# Fitting a nanobody to a CDGSH iron-binding protein

A lone histidine sits near the start of a short helix, with an aspartate-bearing loop and a patch of hydrophobic side chains nearby. This is the site on our target, a CDGSH-type iron-binding zinc finger protein from green algae (Chlorophyta).

Target sequence: MAMSLRASLARVAAQPARVGRRSVVSVQATGVINPSVKKDLDKVVDTIKADEIEGKKGVFCRCWRSAKFPYCDGKHAAHNKETGDNVGPLIIEKP

Starting nanobody: QVQLVESGGGLVQAGGSLRLSCAASGADDDFFVMTWFRQAPGKEREFVAAVALFGGSTTYLPSVKGRFTISRDNAKNTVYLQMSSLKPEDTAVYYCGGEGLDYSRGSYMKYYWGQGTQVTVSS

The predicted pose of the binder on its target:
């Protein structure tokens, strides 16, 4: 329901009886992909060479919730159950 | 033919301990995460714990953190849930789950579920 102009509703002050209920209650974009990983950086980028992967497979986070980012720690299972999402890791198999 | 078989459930007094086991067969190279879920009567199934089989990292439902420990036997395809300081609200059927690759379907992920084991905590 929210549109780009809604950022102005509650604050457009004199005008915005447009569905703006944001004067006291913070309305944040709950759809951020990365809530917590390395937020002090402008952009999170990880580089992993194939020969740095121990064993036959590397399993990497795509849910942005892993405490061991960029590696998977299984947190996507909890995230999916809580939110109805379907995210899983990236799996790289060595030759 | 992957199978997950839970065991170790039972009746225990509040404050007690149980250790659940989940034995996996037929697909040990294809699993990358093993999970425990639980379902109390009349409630939705709830995530309890997960272990990543590469690297061994774990995740817990906040209400069981510090009381439950998920682990695996490095020599076997078996995952455990050690439950301590059990409370009546931990009463549920506990299900083992596994996330594995299904190469027969173009690298689709496949979930495997066990039959469940009953845990009952009396006050």
């Amino acid at each position: 329901m929210a549109m780009s102009l809604r950022a102005s509703l509650a604050r457009v002050a004199a005008q915005p009886a447009r569905v703006g209920r944001r004067s006291v209650v913070s309305v944040q974009a709950t759809g951020v992909i990365n809530p917590s990983v390395k937020k002090d950086l402008d952009k999170v980028v990880d580089t992993i060479k194939a020969d740095e992967i121990e064993g036959k497979k590397g399993v990497f986070c795509r849910c942005w919730r892993s405490a061991k980012f960029p590696y998977c720690d299984g947190k996507h299972a909890a995230h999916n159950k809580e939110t109805g999402d379907n995210v899983g890791p990236l799996i790289i198999e060595k030759p | 033919q992957v199978q997950l078989v839970e065991s170790g459930g039972g009746l225990v007094q509040a404050g007690g301990s149980l250790r659940l086991s989940c034995a996996a067969s037929g697909a040990d190279d294809d699993f990358f995460v093993m999970t425990w879920f639980r379902q109390a009567p009349g409630k939705e199934r709830e995530f309890v714990a997960a272990v990543a089989l590469f690297g061994g990292s774990t995740t817990y439902l906040p209400s069981v953190k510090g009381r439950f420990t998920i682990s695996r036997d490095n020599a076997k395809n078996t995952v455990y849930l050690q439950m301590s300081s059990l409370k009546p609200e931990d009463t549920a059927v506990y299900y083992c789950g596994g996330e594995g690759l299904d190469y027969s379907r173009g690298s689709y992920m496949k979930y495997y579920w066990g039959q469940g084991t009953q845990v009952t905590v009396s006050s």

Every structure and change in binding described here is computed, not measured. Numbering runs sequentially along each chain, without an antibody scheme, and residues belong to the nanobody unless marked as the target's.

All three binding loops touch the target at the outset. In CDR1, F32 rests on target V59, P89 and I91. CDR2 lies along target D73, and in CDR3, E99 hydrogen-bonds to that histidine, target H76.

## Round 1

Does A50->P + A52->S + S57->D + T58->G favour or disfavour binding?

Result: It disfavours predicted binding.

The original CDR2 residues lie near target K68, D73 and G74, and the variant cannot be placed reliably. An aspartate beside target D73 may be repelled, or proline and glycine may unsettle the backbone.

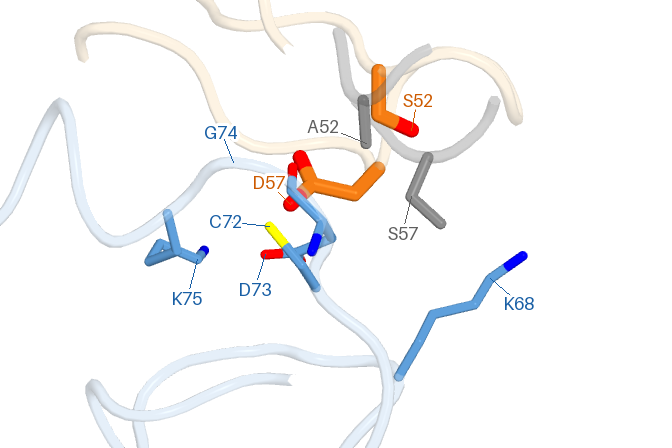
S57->D and A52->S laid onto the earlier pose near target K68 and D73, with old side chains gray, new ones orange and target residues blue. In every panel, a dashed line is a polar contact in that particular model; some don't hold up in repeat predictions, and the text doesn't count them.

## Round 2

If we introduce V33->T + F54->W + L101->N + Y103->S, should we expect improvement?

Result: No, expect a decline.

L101 normally covers target I91, Y103 hydrogen-bonds to target E93, and F54 leans on target K57 and V59. No convincing complex emerges after the change. Small polar replacements in CDR3 may give up useful packing, though any of the four could be responsible.

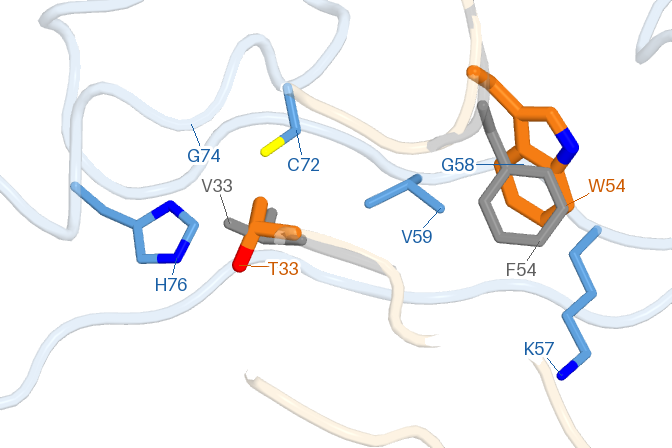
F54->W and V33->T near target K57, V59, G74 and H76.

## Round 3

The D29->E + A52->M variant and the working design bind about equally: true or false?

Result: False; the variant is predicted to bind better, and it becomes the working design.

A52 reaches only target D73, whereas methionine extends to target V59 and C72 as well. Position 29 loses a faint touch on target K57, and F32 and V33 ease off target V59 and G74, respectively. The methionine's reach is the likelier explanation, although it is not tested alone.

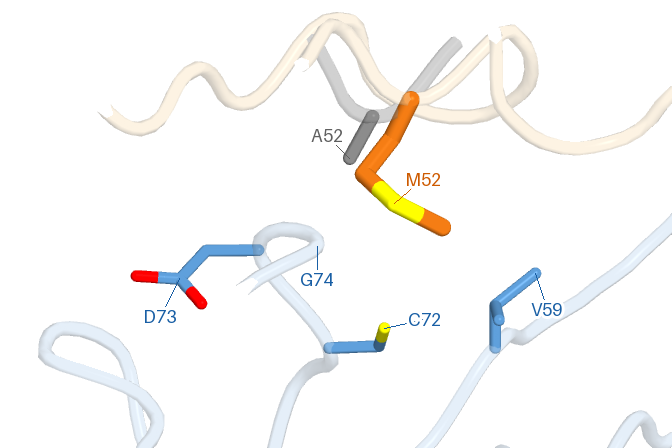
A52->M beside target V59, C72 and D73.

## Round 4

True or false: D30->Y + A50->Y + S57->Y + Y103->R would favour binding?

Result: False; predicted binding is far worse.

The substitutions remove the charge D30 pairs with target K57 and the hydroxyl Y103 offers to target K57 and E93. They also put large rings where small CDR2 residues face the target's loop. Crowding is plausible, but there is no trustworthy pose to confirm it.

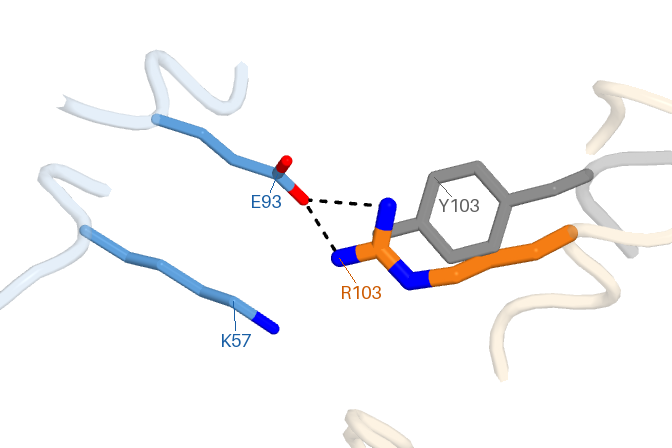
Y103->R near target K57 and E93.

## Round 5

Good or bad for binding: A50->V?

Result: Bad, according to the prediction.

A50 only grazes target G74, yet valine alone is enough to leave the binding mode uncertain. A glycine lets a partner come very close to the backbone, so there may be no room here for a branched side chain.

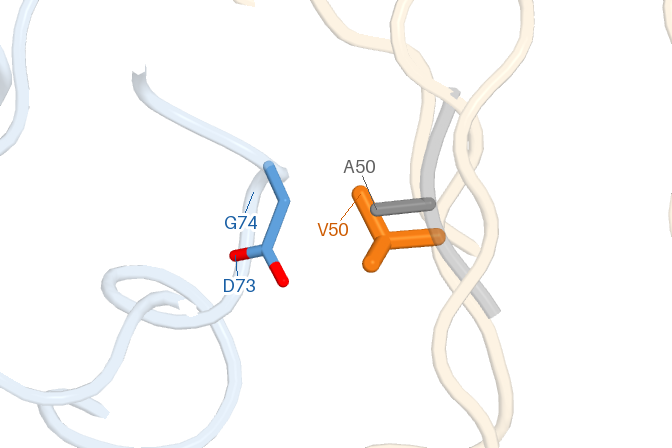
A50->V opposite target D73 and G74.

## Round 6

Does T58->H + E99->L help or hinder binding?

Result: It greatly hinders modelled binding.

T58 hardly meets target D73, while E99 both lies against target H76 and hydrogen-bonds to it. Leucine cannot make that bond, which makes it the stronger suspect, though the variant's position is too uncertain to inspect.

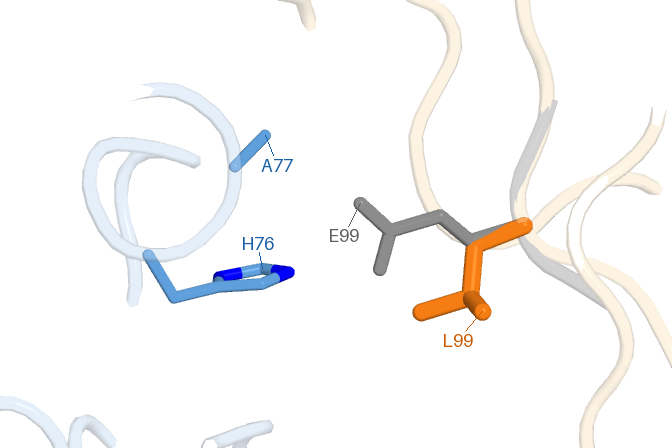
E99->L laid onto the earlier pose, beside target H76 and A77.

## Round 7

Should we expect D30->Y + F54->L to improve the binder?

Result: No, a decline is predicted.

Tyrosine cannot keep the salt bridge from D30 to target K57, and leucine replaces the flat ring lying on target K57 and V59. Without a dependable model of the new complex, either loss could be the cause.

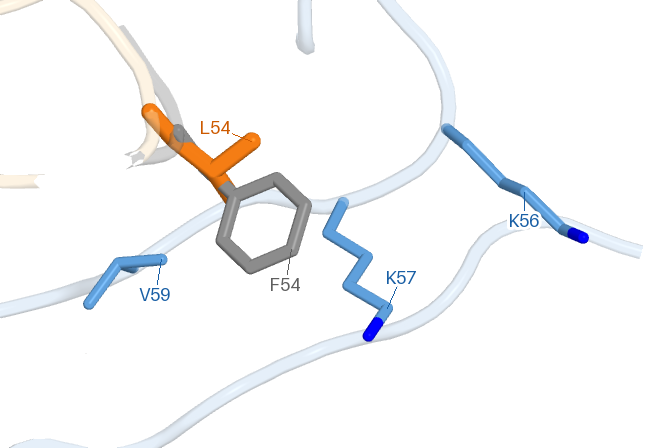
F54->L near target K56, K57 and V59.

## Round 8

F32->Y + F54->Y leaves binding about the same: true or false?

Result: False; computed binding improves, and both tyrosines are carried forward.

The rings keep their partners: target P89 and I91 for position 32, and target K57 and V59 for position 54. The added hydroxyls may suit partly exposed positions, but the contacts do not explain the gain.

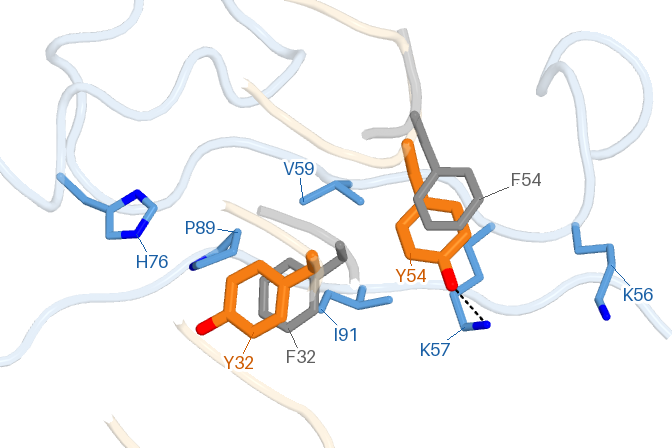
F32->Y and F54->Y with target K57, V59, P89 and I91.

## Round 9

True or false: relative to the working design, Y32->S + L101->I would favour binding?

Result: False; predicted binding is essentially unaffected, and neither substitution is kept.

Serine gives up target P89 and only brushes target I91. Isoleucine holds on to target I91 and adds target K57, so a loss in one loop may be offset in another.

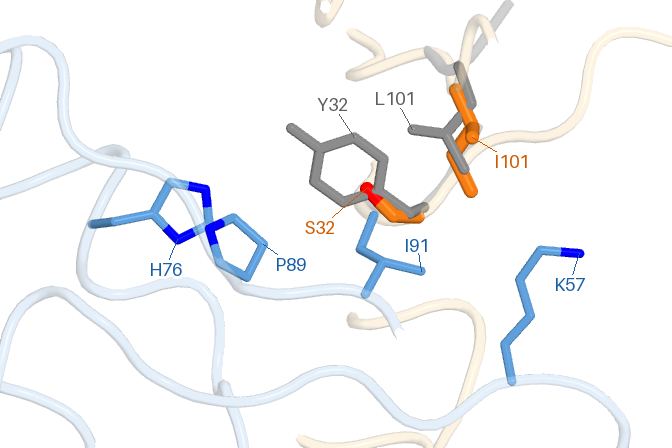
L101->I and Y32->S around target K57, P89 and I91.

## Round 10

Is S57->G + E99->L good or bad for binding?

Result: Bad, with a large predicted drop.

S57 had rested on target D73 and E99 had bonded to target H76; the variant finds no clear placement. E99->L has now accompanied a steep fall alongside two different substitutions, suggesting that the histidine needs a polar partner.

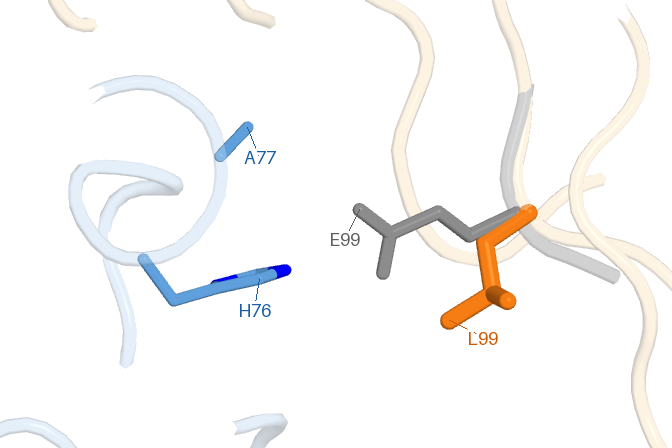
E99->L superimposed on the earlier pose, with target H76 and A77.

## Round 11

Does E29->D favour or disfavour binding?

Result: It does neither in the prediction, so E29 stays.

Neither acid makes a lasting contact with the target. Because this reverses half of round 3 at no apparent cost, it points to M52 as the source of that gain.

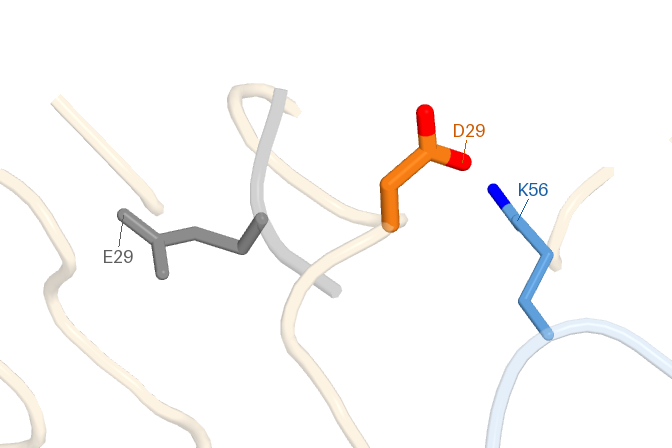
E29->D near target K56, with the old binder laid onto the new pose.

## Round 12

If we introduce V33->G + T59->G + E99->D + L101->D, should the binder improve?

Result: No, expect weaker binding.

G59 keeps a backbone hydrogen bond with target D73 but lacks threonine's bond to that side chain and its packing on target K75. The shorter D99 scarcely reaches target H76, D101 leaves target I91, and M52 slips off target V59. F47 gains contact with target G74 and K75, apparently too little to compensate.

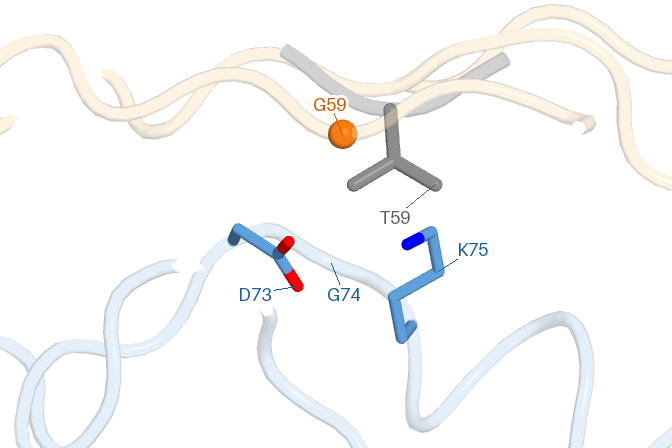
T59->G beside target D73, G74 and K75.

## Round 13

The M109->A variant binds about as well as the working design: true or false?

Result: False; it is predicted to bind better, and A109 is adopted.

Neither residue at this CDR3 position steadily touches the target, so contacts offer no explanation. The smaller side chain might help the loop settle into its bound shape.

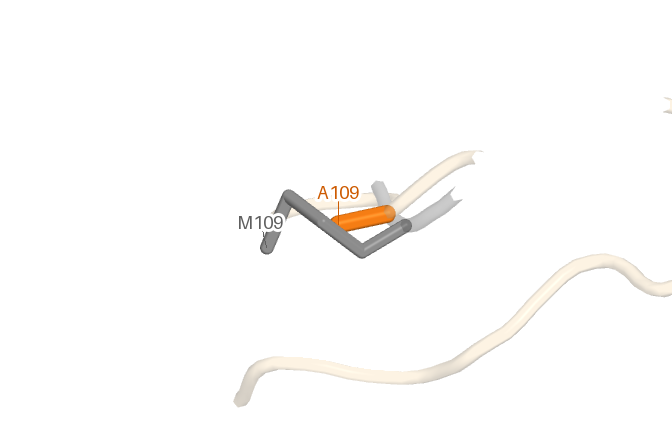
M109->A, with no target residue close enough to draw.

## Round 14

True or false: Y32->T would strengthen binding?

Result: False; it weakens predicted binding.

Threonine retains target I91 but loses target P89, and Y103 stops packing against target E93. A ring seems better able to span this hydrophobic patch. Serine was tolerated here in round 9, but perhaps only because L101->I came with it.

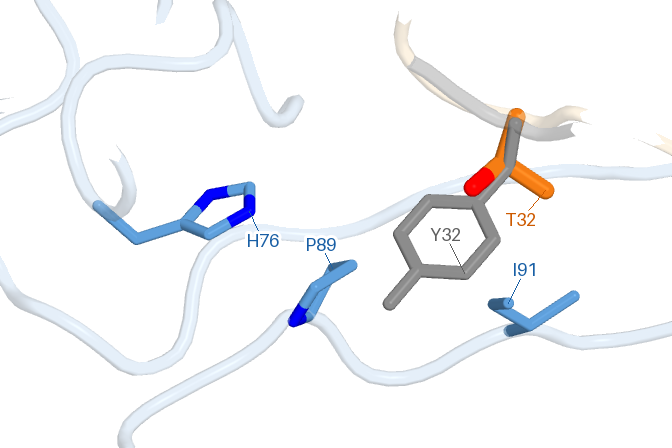
Y32->T near target H76, P89 and I91.

## Round 15

Good or bad for binding: E29->D + F31->L + S57->A + Y111->P?

Result: Good, as modelled, and all four join the working design.

Only position 57 is in steady contact, and alanine sits against target D73 just as serine did. L31 and P111 might influence loop shape, but the gain cannot be assigned to any one substitution.

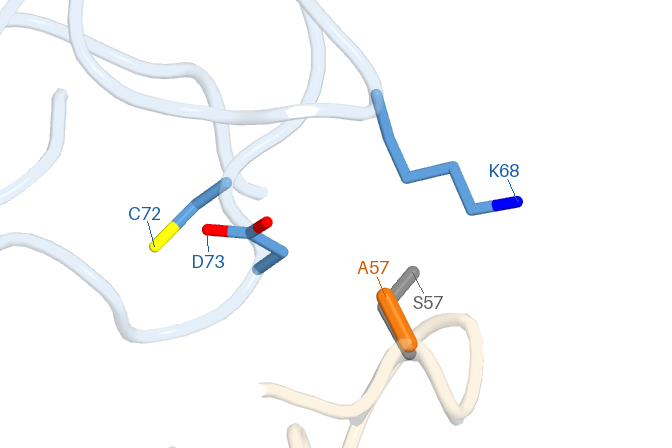
S57->A beside target K68, C72 and D73.

## Round 16

Does D28->T + D30->N help or hinder binding?

Result: Neither, by prediction, so the working design stands.

Position 28 stays clear of the target. N30 gives up the salt bridge and packing with target K57, and T59 packs less against target D73. The bridge may be worth little, as is common for charge pairs exposed to water.

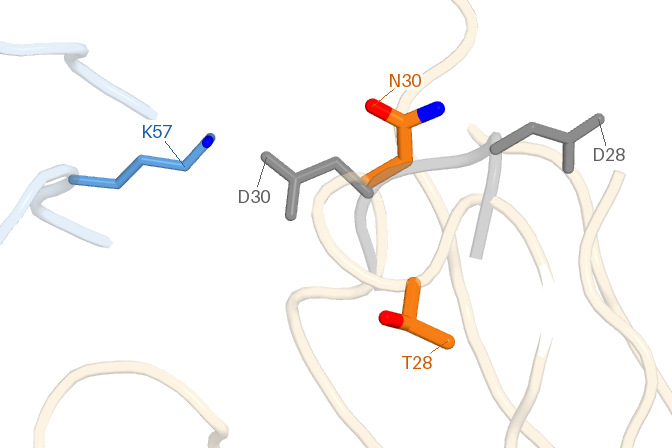
D30->N and D28->T with target K57.

## Round 17

Should we expect a better binder from T59->I + Y103->N?

Result: No, expect a worse one.

Isoleucine lies against target D73, G74 and K75 but cannot reproduce threonine's hydrogen bonding. N103 loses target E93 entirely, while target K57 loses its bridge to D30 and its contact with L101. The missing polar bonds probably matter, though the two substitutions are not separated.

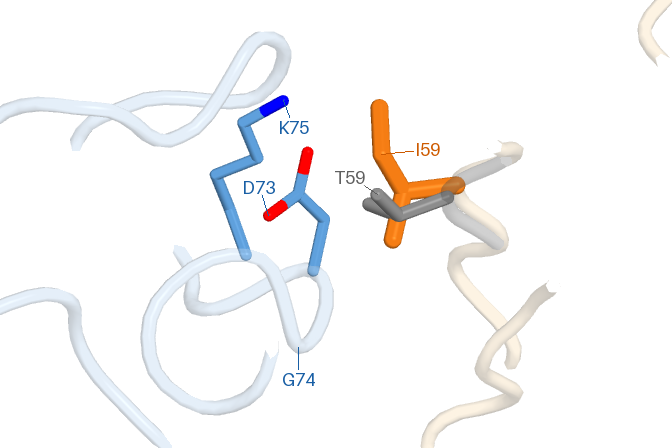
T59->I against target D73, G74 and K75.

## Round 18

D28->T alone leaves binding about equal: true or false?

Result: True, the predictions are about level, and D28 is retained.

Neither side chain engages the target. The salt bridge between D30 and target K57 disappears here too, again with no clear penalty.

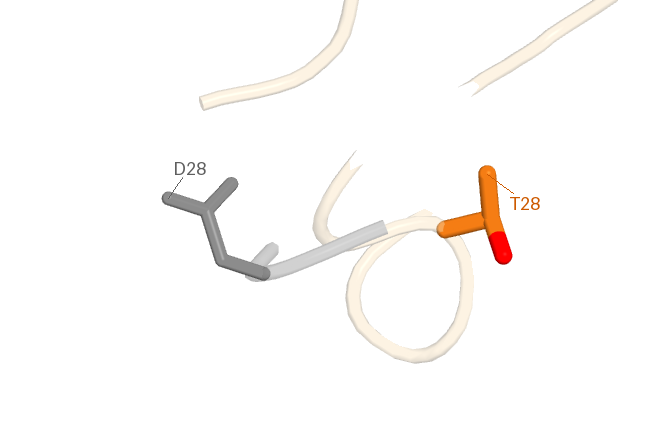
D28->T, with the old binder laid onto the new pose and no target residue near enough to draw.

## Round 19

True or false: D30->N alone would favour binding?

Result: False; computed binding hardly moves, and D30 stays.

Asparagine lets go of target K57 and T59 loses packing on target D73, while D29 forms a salt bridge with target K56. Neighbouring acids may be able to stand in for one another along this edge.

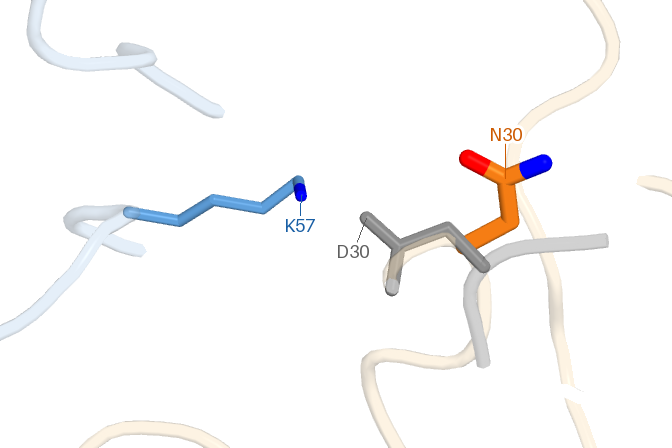
D30->N near target K57.

## What this target wants from a binder

The best design overall comes from round 15, with a confidently modelled interface and far better predicted binding than the start. It carries F31->L + F32->Y + A52->M + F54->Y + S57->A + M109->A + Y111->P.

Final sequence: QVQLVESGGGLVQAGGSLRLSCAASGADDDLYVMTWFRQAPGKEREFVAAVMLYGGATTYLPSVKGRFTISRDNAKNTVYLQMSSLKPEDTAVYYCGGEGLDYSRGSYAKPYWGQGTQVTVSS

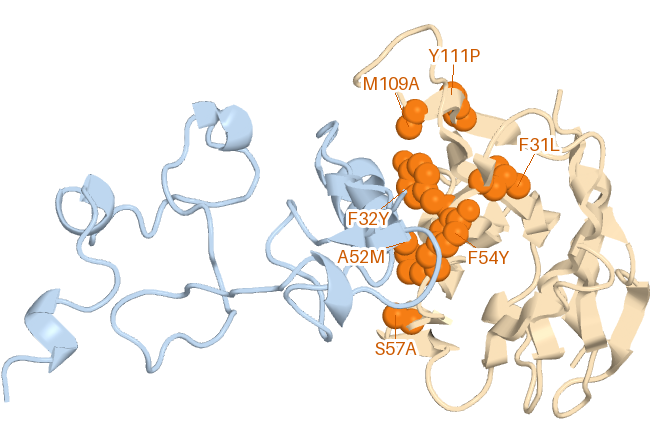
The final complex, with the target pale blue, the binder pale orange and side chains that differ from the start as orange spheres.

The predictions favour broad coverage of the target's nonpolar surfaces: a long, flexible M52 reaching target V59 and C72, an aromatic Y32 across target P89 and I91, Y54 on target K57 and V59, and an aliphatic residue at 101 on target I91. Framework residues F37 and F47, never varied, rest on the target's helix.

They also favour keeping the hydrogen bonds from E99 to target H76, T59 to target D73, and Y103 to target E93. Every variant that alters these fares worse, most sharply with leucine at 99, although none is changed alone. Alanine suits positions 50 and 57 beside the target's loop, and also 109, away from the interface.

The predictions argue against enlarging position 50, trimming the ring at 32 without compensation, or replacing the hydrogen-bonding residues with shorter or nonpolar ones. The acids at 28 to 30 tolerate modest changes, even those that break the salt bridge to target K57.